Nanobody replacements against an HNH endonuclease

The target is an HNH endonuclease: MTKTHLKSKHPLYGVWNGMKQRCNNPNQTKYKNYGARGIHLCENWQNNFETFFNWSILNGYSYGLTIDRIDVNGNYEPNNCRWVSQKVQQNNRSNNHLITDENGVTKTLAEWADSAKVTEVALARRIKNGMSVNEAITKGNLHPKFITINGETHNLKEWGAIKGYRRGLIPSRIERGWNPVKAVLTPPRKGNYVHS

The starting nanobody, numbered sequentially along its chain: QVQLQESGGGLVQAGGSLRLTCALSERNDSITIMGWFRQPPGKEREFVASLGLKGGRTHYTDSVKGRFTISRDNAENTLYLQMNSLKTEDTAVYYCAALDETTSNSPSSTIYWGQGTQVTVSS

Structure prediction before any mutation:
């Protein structure tokens, strides 16, 4: 039988109190990055935990997610908040190396790498070796991290396992210039399957 | 006074589809979000999907992404949940919910719940 949850024992109470501390308490170590910058909670959330709780429950909260401000210079309020995994939250917080492309779009190295479907290491290397930002983010990857076929997305190792191919077949096809989808879908000769 | 009534539940084989319907008894401009929750046998009620009524933002729990679609009909004051590629683990009582909020010096917030509709997915 499920227990009735007391709202003060819910994990969202900790999230709510954390927001209030970093926005309102000058002695909190994170205050310099929040309250001192003028970042605050909207009046409903500041004054009533239940408004935050109910918004969270109906706005995509699930256990293990963390609150994230869409505009990092904006306030904690319904139109500026979303629920994200810790991986996305840490990327927004810990990567302060912003990269602006030739169209004026600014993202972190990690965000650019994800949207360009390349590794962060590869993207950083391209830029360090003198490639322009726009060329670095638009150039294809010889070994893409993920391949999507008919809505199904896997990395190269996973595709090889799904198809029963020997290790290295898909990467070597791509290295020889094959389109990644073709590299996954083309049946190989007999010697290139994993023996069961 | 807002009342929610779910319909469209039933028994379906795995791989099948159902569309759940939730009718609101009246328009209420202070309702800001509507959504679907479910309570599997022996488990607590869990979030499934939601739709913001102003911006149209949708959220889905991971286990239903790509299979379920939340939508509404503004003219008929009706929320839908289209459930495709159903699995046995989708078996639950499904509840419609609506968030009613007021802004004031003592702000308040209320979730209205429907009575629930049973969805049973057989293997």
């Amino acid at each position: 039988m499920t227990k009735t949850h007391l709202k003060s024992k819910h994990p969202l109470y900790g999230v709510w109190n954390g927001m209030k501390q970093r926005c309102n308490n000058p002695n909190q170590t994170k205050y310099k990055n929040y309250g001192a910058r003028g970042i605050h909670l909207c009046e409903n959330w500041q004054n009533n935990f239940e408004t935050f709780f109910n918004w969270s429950i109906l706005n995509g909260y699930s256990y293990g997610l963390t609150i994230d401000r869409i505009d990092v210079n904006g306030n904690y309020e319904p139109n500026n908040c979303r629920w994200v995994s810790q991986k996305v939250q840490q990327n927004n917080r810990s990567n302060n190396h912003l990269i602006t492309d030739e169209n004026g779009v600014t993202k972190t190295l990690a965000e650019w790498a994800d949207s360009a479907k390349v590794t962060e290491v590869a993207l950083a290397r391209r830029i360090k070796n003198g490639m322009s930002v726009n060329e670095a983010i638009t150039k294809g990857n010889l070994h893409p991290k993920f391949i999507t076929i008919n809505g199904e997305t896997h990395n190269l190792k996973e595709w090889g396992a799904i198809k029963g191919y020997r290790r290295g077949l898909i990467p070597s096809r791509i290295e020889r210039g094959w389109n990644p989808v073709k590299a996954v879908l083309t049946p190989p000769r007999k010697g290139n399957y994993v023996h069961s | 006074q807002v009342q929610l009534q779910e319909s469209g539940g039933g028994l379906v084989q795995a791989g099948g589809s159902l569309r759940l319907t939730c009718a609101l008894s009246e328009r209420n401009d202070s309702i800001t979000i509507m959504g679907w929750f479910r309570q599997p046998p022996g488990k607590e009620r869990e979030f499934v999907a939601s739709l913001g009524l102003k911006g149209g933002r949708t959220h889905y729990t991971d286990s239903v992404k790509g299979r379920f679609t939340i939508s509404r009909d503004n003219a008929e004051n009706t929320l839908y949940l289209q459930m495709n590629s159903l699995k046995t683990e989708d078996t639950a009582v499904y509840y419609c919910a609506a968030l009613d909020e007021t802004t004031s010096n003592s702000p308040s917030s209320t979730i209205y719940w429907g009575q629930g509709t049973q969805v049973t997915v057989s293997s």

All structures and binding outcomes here are computed predictions, not experimental measurements.

1. Would ordering Gly35→Met + Arg57→Met give a better predicted binder than the starting design? In the binder, Gly35 of CDR1 grazes target Leu58, and Arg57 of CDR2 hydrogen-bonds to the backbone of target Cys81. No, the prediction is a far worse binder, so the starting design remains the running best. The candidate has no reliable placement on the target. Methionine may crowd the space that glycine leaves open, or the change at position 57 may be costly, but the pair cannot separate these possibilities.

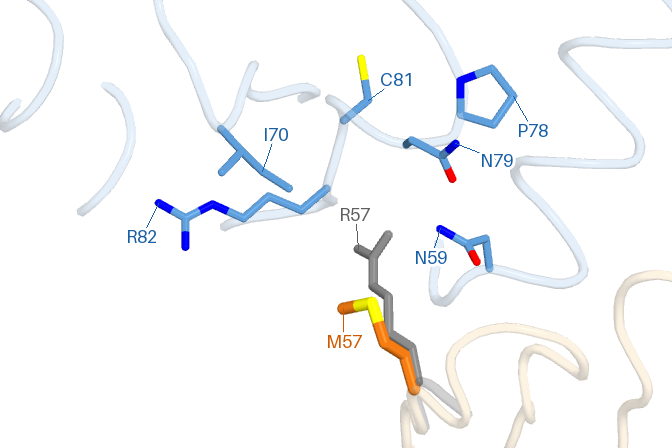
Arg57→Met is overlaid on the earlier pose, with the old side chain gray, the new one orange, and target residues including Pro78, Asn79 and Cys81 blue. In every panel, a dashed line is a polar contact in that particular model; the text follows the consensus of the predictions, so the two can differ.

2. Is predicted binding lost with Ser109→Ile? This CDR3 serine rests against target Thr51 and Asn54, and hydrogen-bonds to Asn54 through both its backbone and its side chain. Yes, modelled binding declines sharply, and the serine stays. No dependable complex emerges. Isoleucine removes the hydroxyl and adds branched bulk, so it probably gives up a hydrogen bond while crowding a close polar contact.

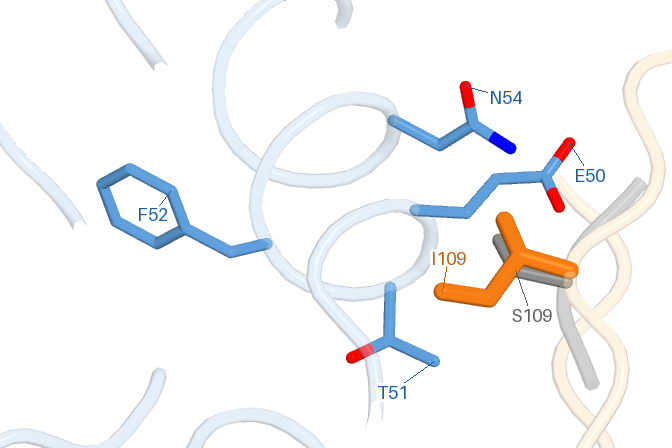
Ser109→Ile is laid onto the earlier pose beside target Glu50, Thr51, Phe52 and Asn54.

3. In which direction does Glu101→Asp push predicted binding? Glu101, in CDR3, only brushes target Thr51. Nowhere; the prediction stays about put, and the running best is unchanged. The shorter aspartate has no lasting target contact, while binder Phe47 gains contact with target Leu58 and binder Ile111 with target Ile57. These additions bring no evident benefit, and keeping the same charge at a marginal position probably changes little.

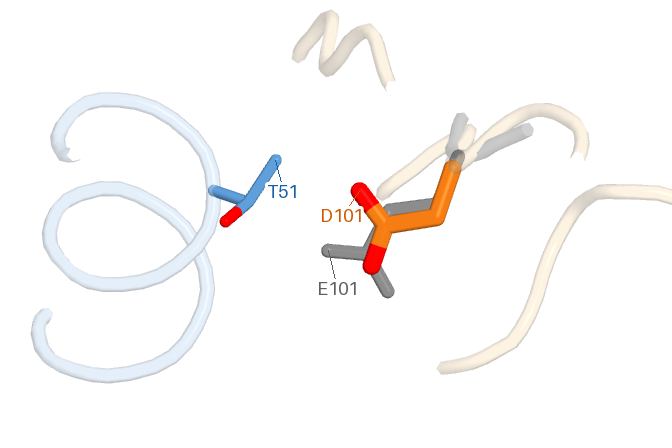
Glu101→Asp is shown with target Thr51.

4. Does Arg57→Phe + Ser108→Phe favour or disfavour binding in the model? Binder Arg57 hydrogen-bonds to the backbone of target Cys81, and Ser108 in CDR3 lightly touches target Thr51. The pair strongly disfavours predicted binding and is dropped. The candidate finds no convincing pose. One or both aromatic rings may be too bulky for their surroundings, though neither replacement can be blamed individually.

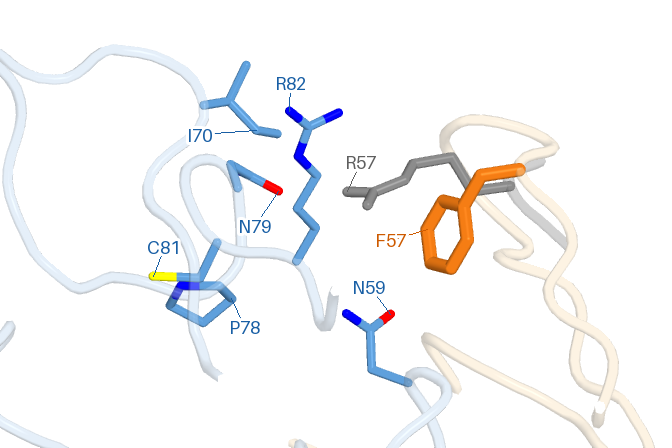
Arg57→Phe is shown among target residues including Ile70, Pro78, Asn79 and Cys81.

5. What is the expected affinity change for Thr103→Val? This CDR3 threonine just reaches target Asn44. None to speak of is predicted, and threonine is retained. Valine makes the same faint contact. The two side chains have similar shapes, so the result suggests that the hydroxyl contributes little here.

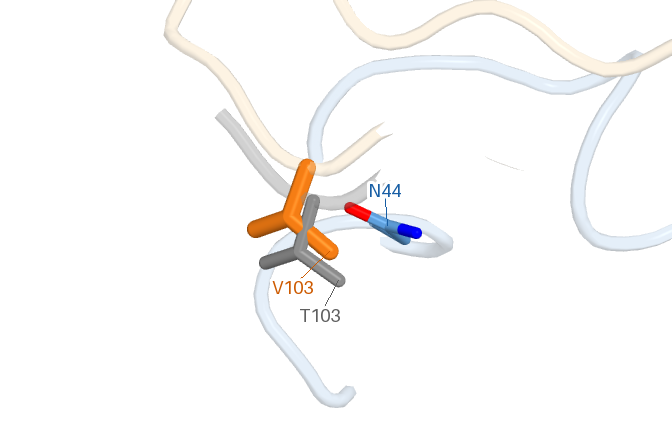
Thr103→Val is shown beside target Asn44.

6. Would ordering Ser30→Arg + Gly52→Met give a better predicted binder than the running best? Neither Ser30 in CDR1 nor Gly52 in CDR2 holds a steady contact with the target. Yes, a better binder is predicted, and both replacements enter the running best. Met52 lies against target Pro78 and Asn79, whereas Arg30 has no consistent partner. Binder Pro107 adds packing with target Asn47, Asn48 and Thr51, and binder Ser109 loses its packing against target Asn54 but keeps the hydrogen bonds. Methionine plausibly helps by spanning a gap to the target loop, although this candidate does not isolate its effect.

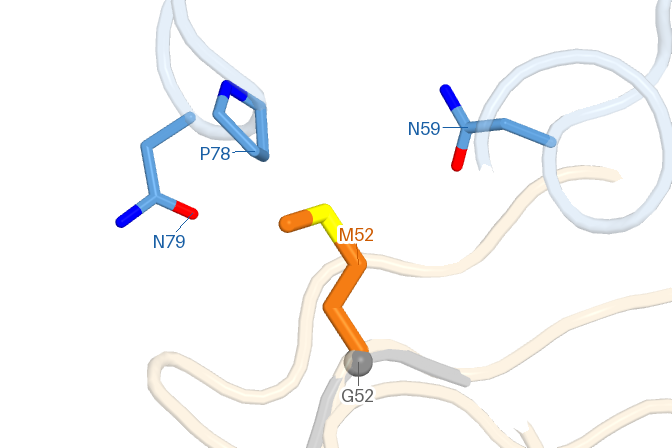
Gly52→Met is shown near target Asn59, Pro78 and Asn79, with the old binder laid onto the new pose.

7. Is predicted binding lost with Met52→Val? The binder's methionine sits against target Pro78 and Asn79. Yes, computed binding declines, so Met52 is kept. Valine loses both contacts and merely skims target Asn59. Binder Ser109 regains packing with target Asn54, and binder Pro107 loses it with target Thr51. Because Arg30 is unchanged, this comparison shows that position 52 matters in the model, probably because a short, branched side chain cannot reach the loop.

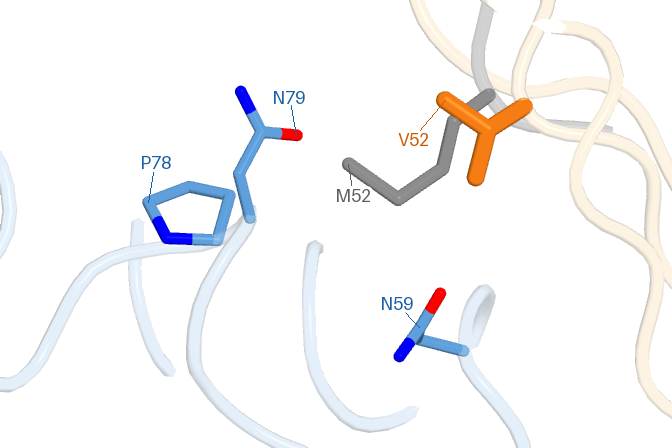
Met52→Val is shown with target Asn59, Pro78 and Asn79.

8. In which direction does Pro107→Phe + Ser109→Trp push predicted binding? In CDR3, Pro107 nestles among target Asn44, Asn47, Asn48 and Thr51, with a backbone hydrogen bond to Asn48. Binder Ser109 touches target Thr51 and hydrogen-bonds to target Asn54. The prediction moves steeply downward, and neither replacement is kept. No trustworthy pose remains to inspect. Large rings probably overfill this close-fitting region, and removing proline may also loosen the loop, but their separate effects are unknown.

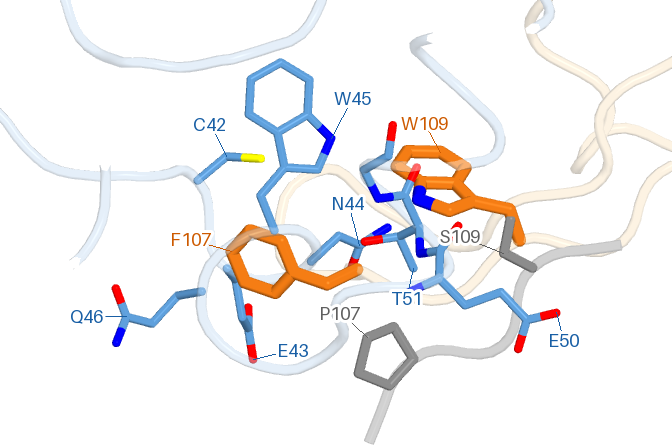
Pro107→Phe + Ser109→Trp is overlaid on the earlier pose near target residues including Asn44, Trp45, Glu50 and Thr51.

9. Does Ser50→Met + Gly55→Lys favour or disfavour binding in the model? Both sit in CDR2, where Ser50 hydrogen-bonds to the backbone of target Leu58 and Gly55 has no stable target contact. The pair heavily disfavours predicted binding, leaving the running best as it is. The binder cannot be placed with confidence. Exchanging a small hydrogen-bonding residue for a long nonpolar one is a plausible cause, though the lysine may contribute too.

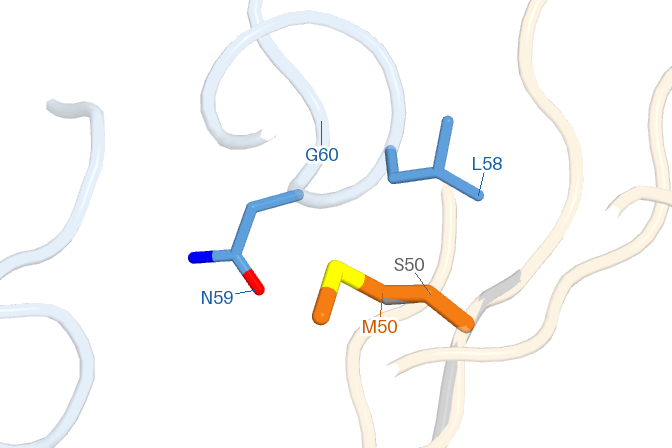
Ser50→Met is laid onto the earlier pose beside target Leu58, Asn59 and Gly60.

10. What is the expected affinity change for Gly55→Met? This CDR2 glycine makes no persistent contact with the target. Essentially none is predicted, so glycine stays. Met55 reaches target Asn79 and binder Ser109 recovers packing with target Asn54, but binder Pro107 loses packing with target Asn47 and Asn48. The gains and losses may cancel. Position 55 evidently tolerates a long side chain, which casts more suspicion on Ser50→Met in the previous candidate without clearing lysine's charge.

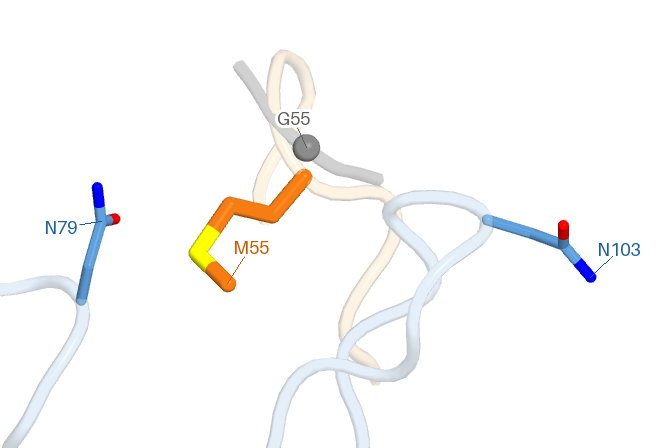
Gly55→Met is shown with target Asn79 and Asn103.

11. Would ordering Ser109→Lys give a better predicted binder than the running best? The CDR3 serine contacts target Thr51 and hydrogen-bonds to target Asn54 through backbone and side chain. No, a far worse binder is predicted, and the replacement is discarded. The complex has no settled arrangement. Lysine can donate hydrogen bonds, yet it fares badly as isoleucine does, suggesting that polarity cannot make up for a poor fit at this site.

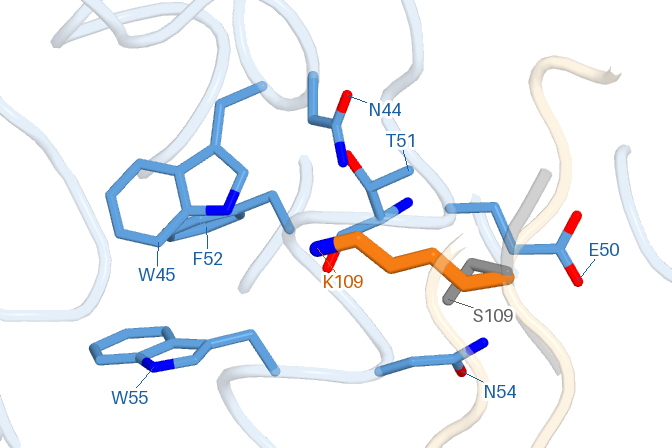
Ser109→Lys is overlaid on the earlier pose among target residues including Glu50, Thr51, Asn54 and Trp55.

12. Is predicted binding lost with Thr103→Phe + Ser109→Gly? In CDR3, Thr103 grazes target Glu43 and Asn44, while Ser109 meets target Thr51 and hydrogen-bonds to target Asn54. Yes, expected binding declines greatly, and the running best stands. No reliable pose is found. Glycine cannot crowd the site, so the missing hydroxyl or a more flexible backbone may be responsible. The accompanying phenylalanine leaves that inference uncertain.

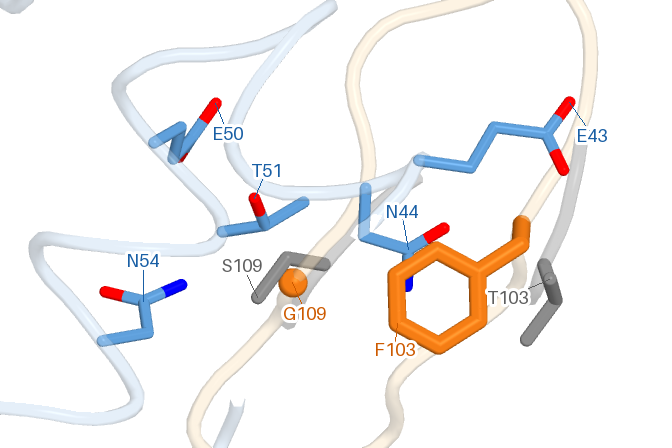
Thr103→Phe + Ser109→Gly is laid onto the earlier pose near target Glu43, Asn44, Glu50, Thr51 and Asn54.

13. In which direction does Arg57→Pro push predicted binding? In the running best, this CDR2 arginine hydrogen-bonds to the backbones of target Pro78, Asn79 and Cys81. The prediction moves upward, and Pro57 joins the running best. Proline packs against target Ile70 and Asn79. Binder Ser50 trades its hydrogen bond to the target Leu58 backbone for a hydrogen bond and packing with target Asn59, and binder His59 gains contact with target Arg82. Packing is lost between binder Phe37 and target Ile57, and between binder Leu99 and target Asn54. A compact, rigid ring may seat CDR2 better than a flexible arginine. Arginine's hydrogen bonds thus appear dispensable, and their loss alone is unlikely to explain the first and fourth candidates.

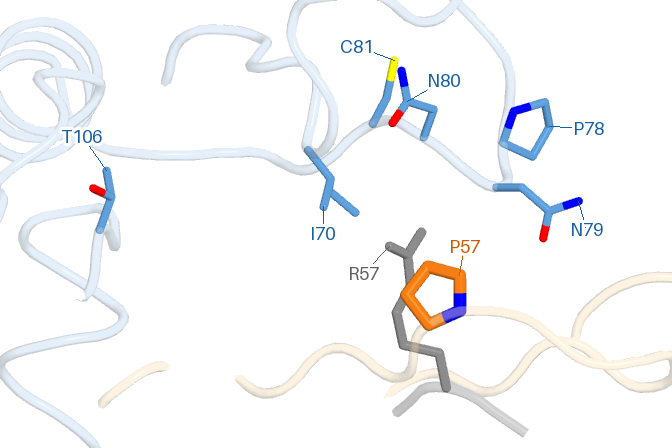
Arg57→Pro is shown among target residues including Ile70, Pro78, Asn79 and Cys81.

14. Does Ala97→Trp favour or disfavour binding in the model? Ala97, at the base of CDR3, makes only glancing contact with target Leu58. It strongly disfavours predicted binding, and alanine is retained. Tryptophan does reach target Phe53 and Ile57, but the binder shifts on the target. Binder Ser50 loses packing with target Asn59, and binder Ser109 loses its backbone hydrogen bond to target Asn54. The large ring probably acts as a wedge, gaining hydrophobic contact at the expense of the overall fit.

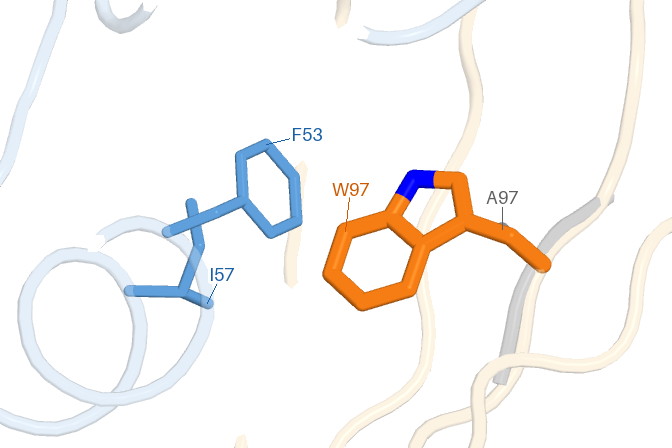
Ala97→Trp is shown beside target Phe53 and Ile57, with the old binder laid onto the new pose.

15. What is the expected affinity change for Ile33→Ser? This CDR1 isoleucine lies against target Leu58 and Asn59. An increase is predicted, and the candidate becomes the running best. Ser33 hydrogen-bonds to target Asn59. Binder Leu99 gains packing with target Asn54 and Trp55, while binder Pro107 loses it with target Thr51. A hydroxyl likely suits the asparagine's amide better than a hydrocarbon does, and the smaller side chain may let Leu99 settle against the helix.

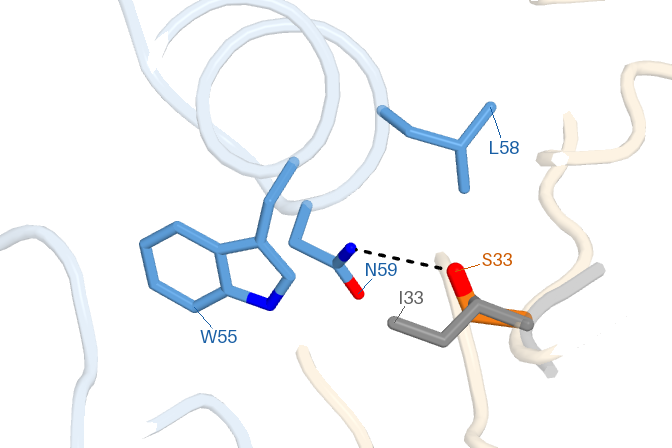
Ile33→Ser is shown with target Trp55, Leu58 and Asn59.

The best design overall carries Ser30→Arg + Ile33→Ser + Gly52→Met + Arg57→Pro. It is predicted to bind far better than the starting design, with a confidently modelled interface.

Its sequence is: QVQLQESGGGLVQAGGSLRLTCALSERNDRITSMGWFRQPPGKEREFVASLMLKGGPTHYTDSVKGRFTISRDNAENTLYLQMNSLKTEDTAVYYCAALDETTSNSPSSTIYWGQGTQVTVSS

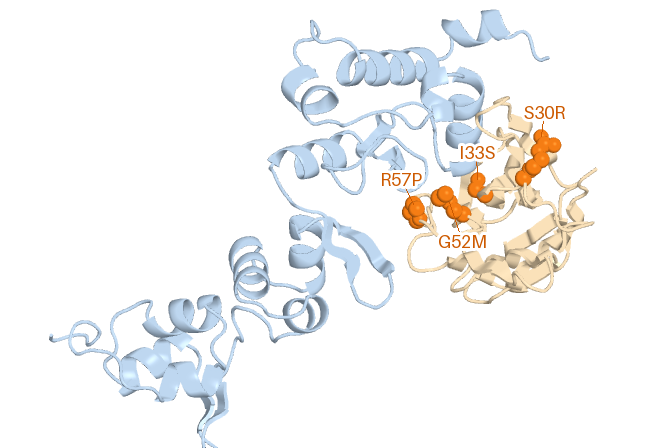
The whole final complex shows the target in pale blue and the binder in pale orange, with side chains that differ from the start as orange spheres.

The predictions favour a binder that fits closely along the target helix from Glu50 to Asn59, with small polar side chains facing its asparagines. Binder Ser109 hydrogen-bonds to target Asn54, and binder Ser33 and Ser50 to target Asn59. Hydrophobic binder residues Phe37, Phe47, Leu99 and Ile111 together cover target Asn54, Trp55, Ile57 and Leu58, although no candidate tests alternatives at those binder positions.

Around the helix, the predictions favour a long, flexible methionine at binder position 52 to reach target Pro78 and Asn79, and a compact proline at binder position 57 against target Ile70 and Asn79. Binder His59 meets target Asn59 and Arg82, while binder Ser104 and Pro107 engage target Glu43 and Asn48 respectively. Binder Arg30 is carried along with no demonstrated role.

In the binder, the predictions argue against enlarging Ser109, shortening Met52 to valine or putting tryptophan at position 97. Added bulk at positions 35, 50, 107 and 108 is also suspect, though only from paired replacements. Extra contact alone is not enough: the favoured side chains fill a gap or match a polar partner while preserving the hydrogen bonds to target Asn54.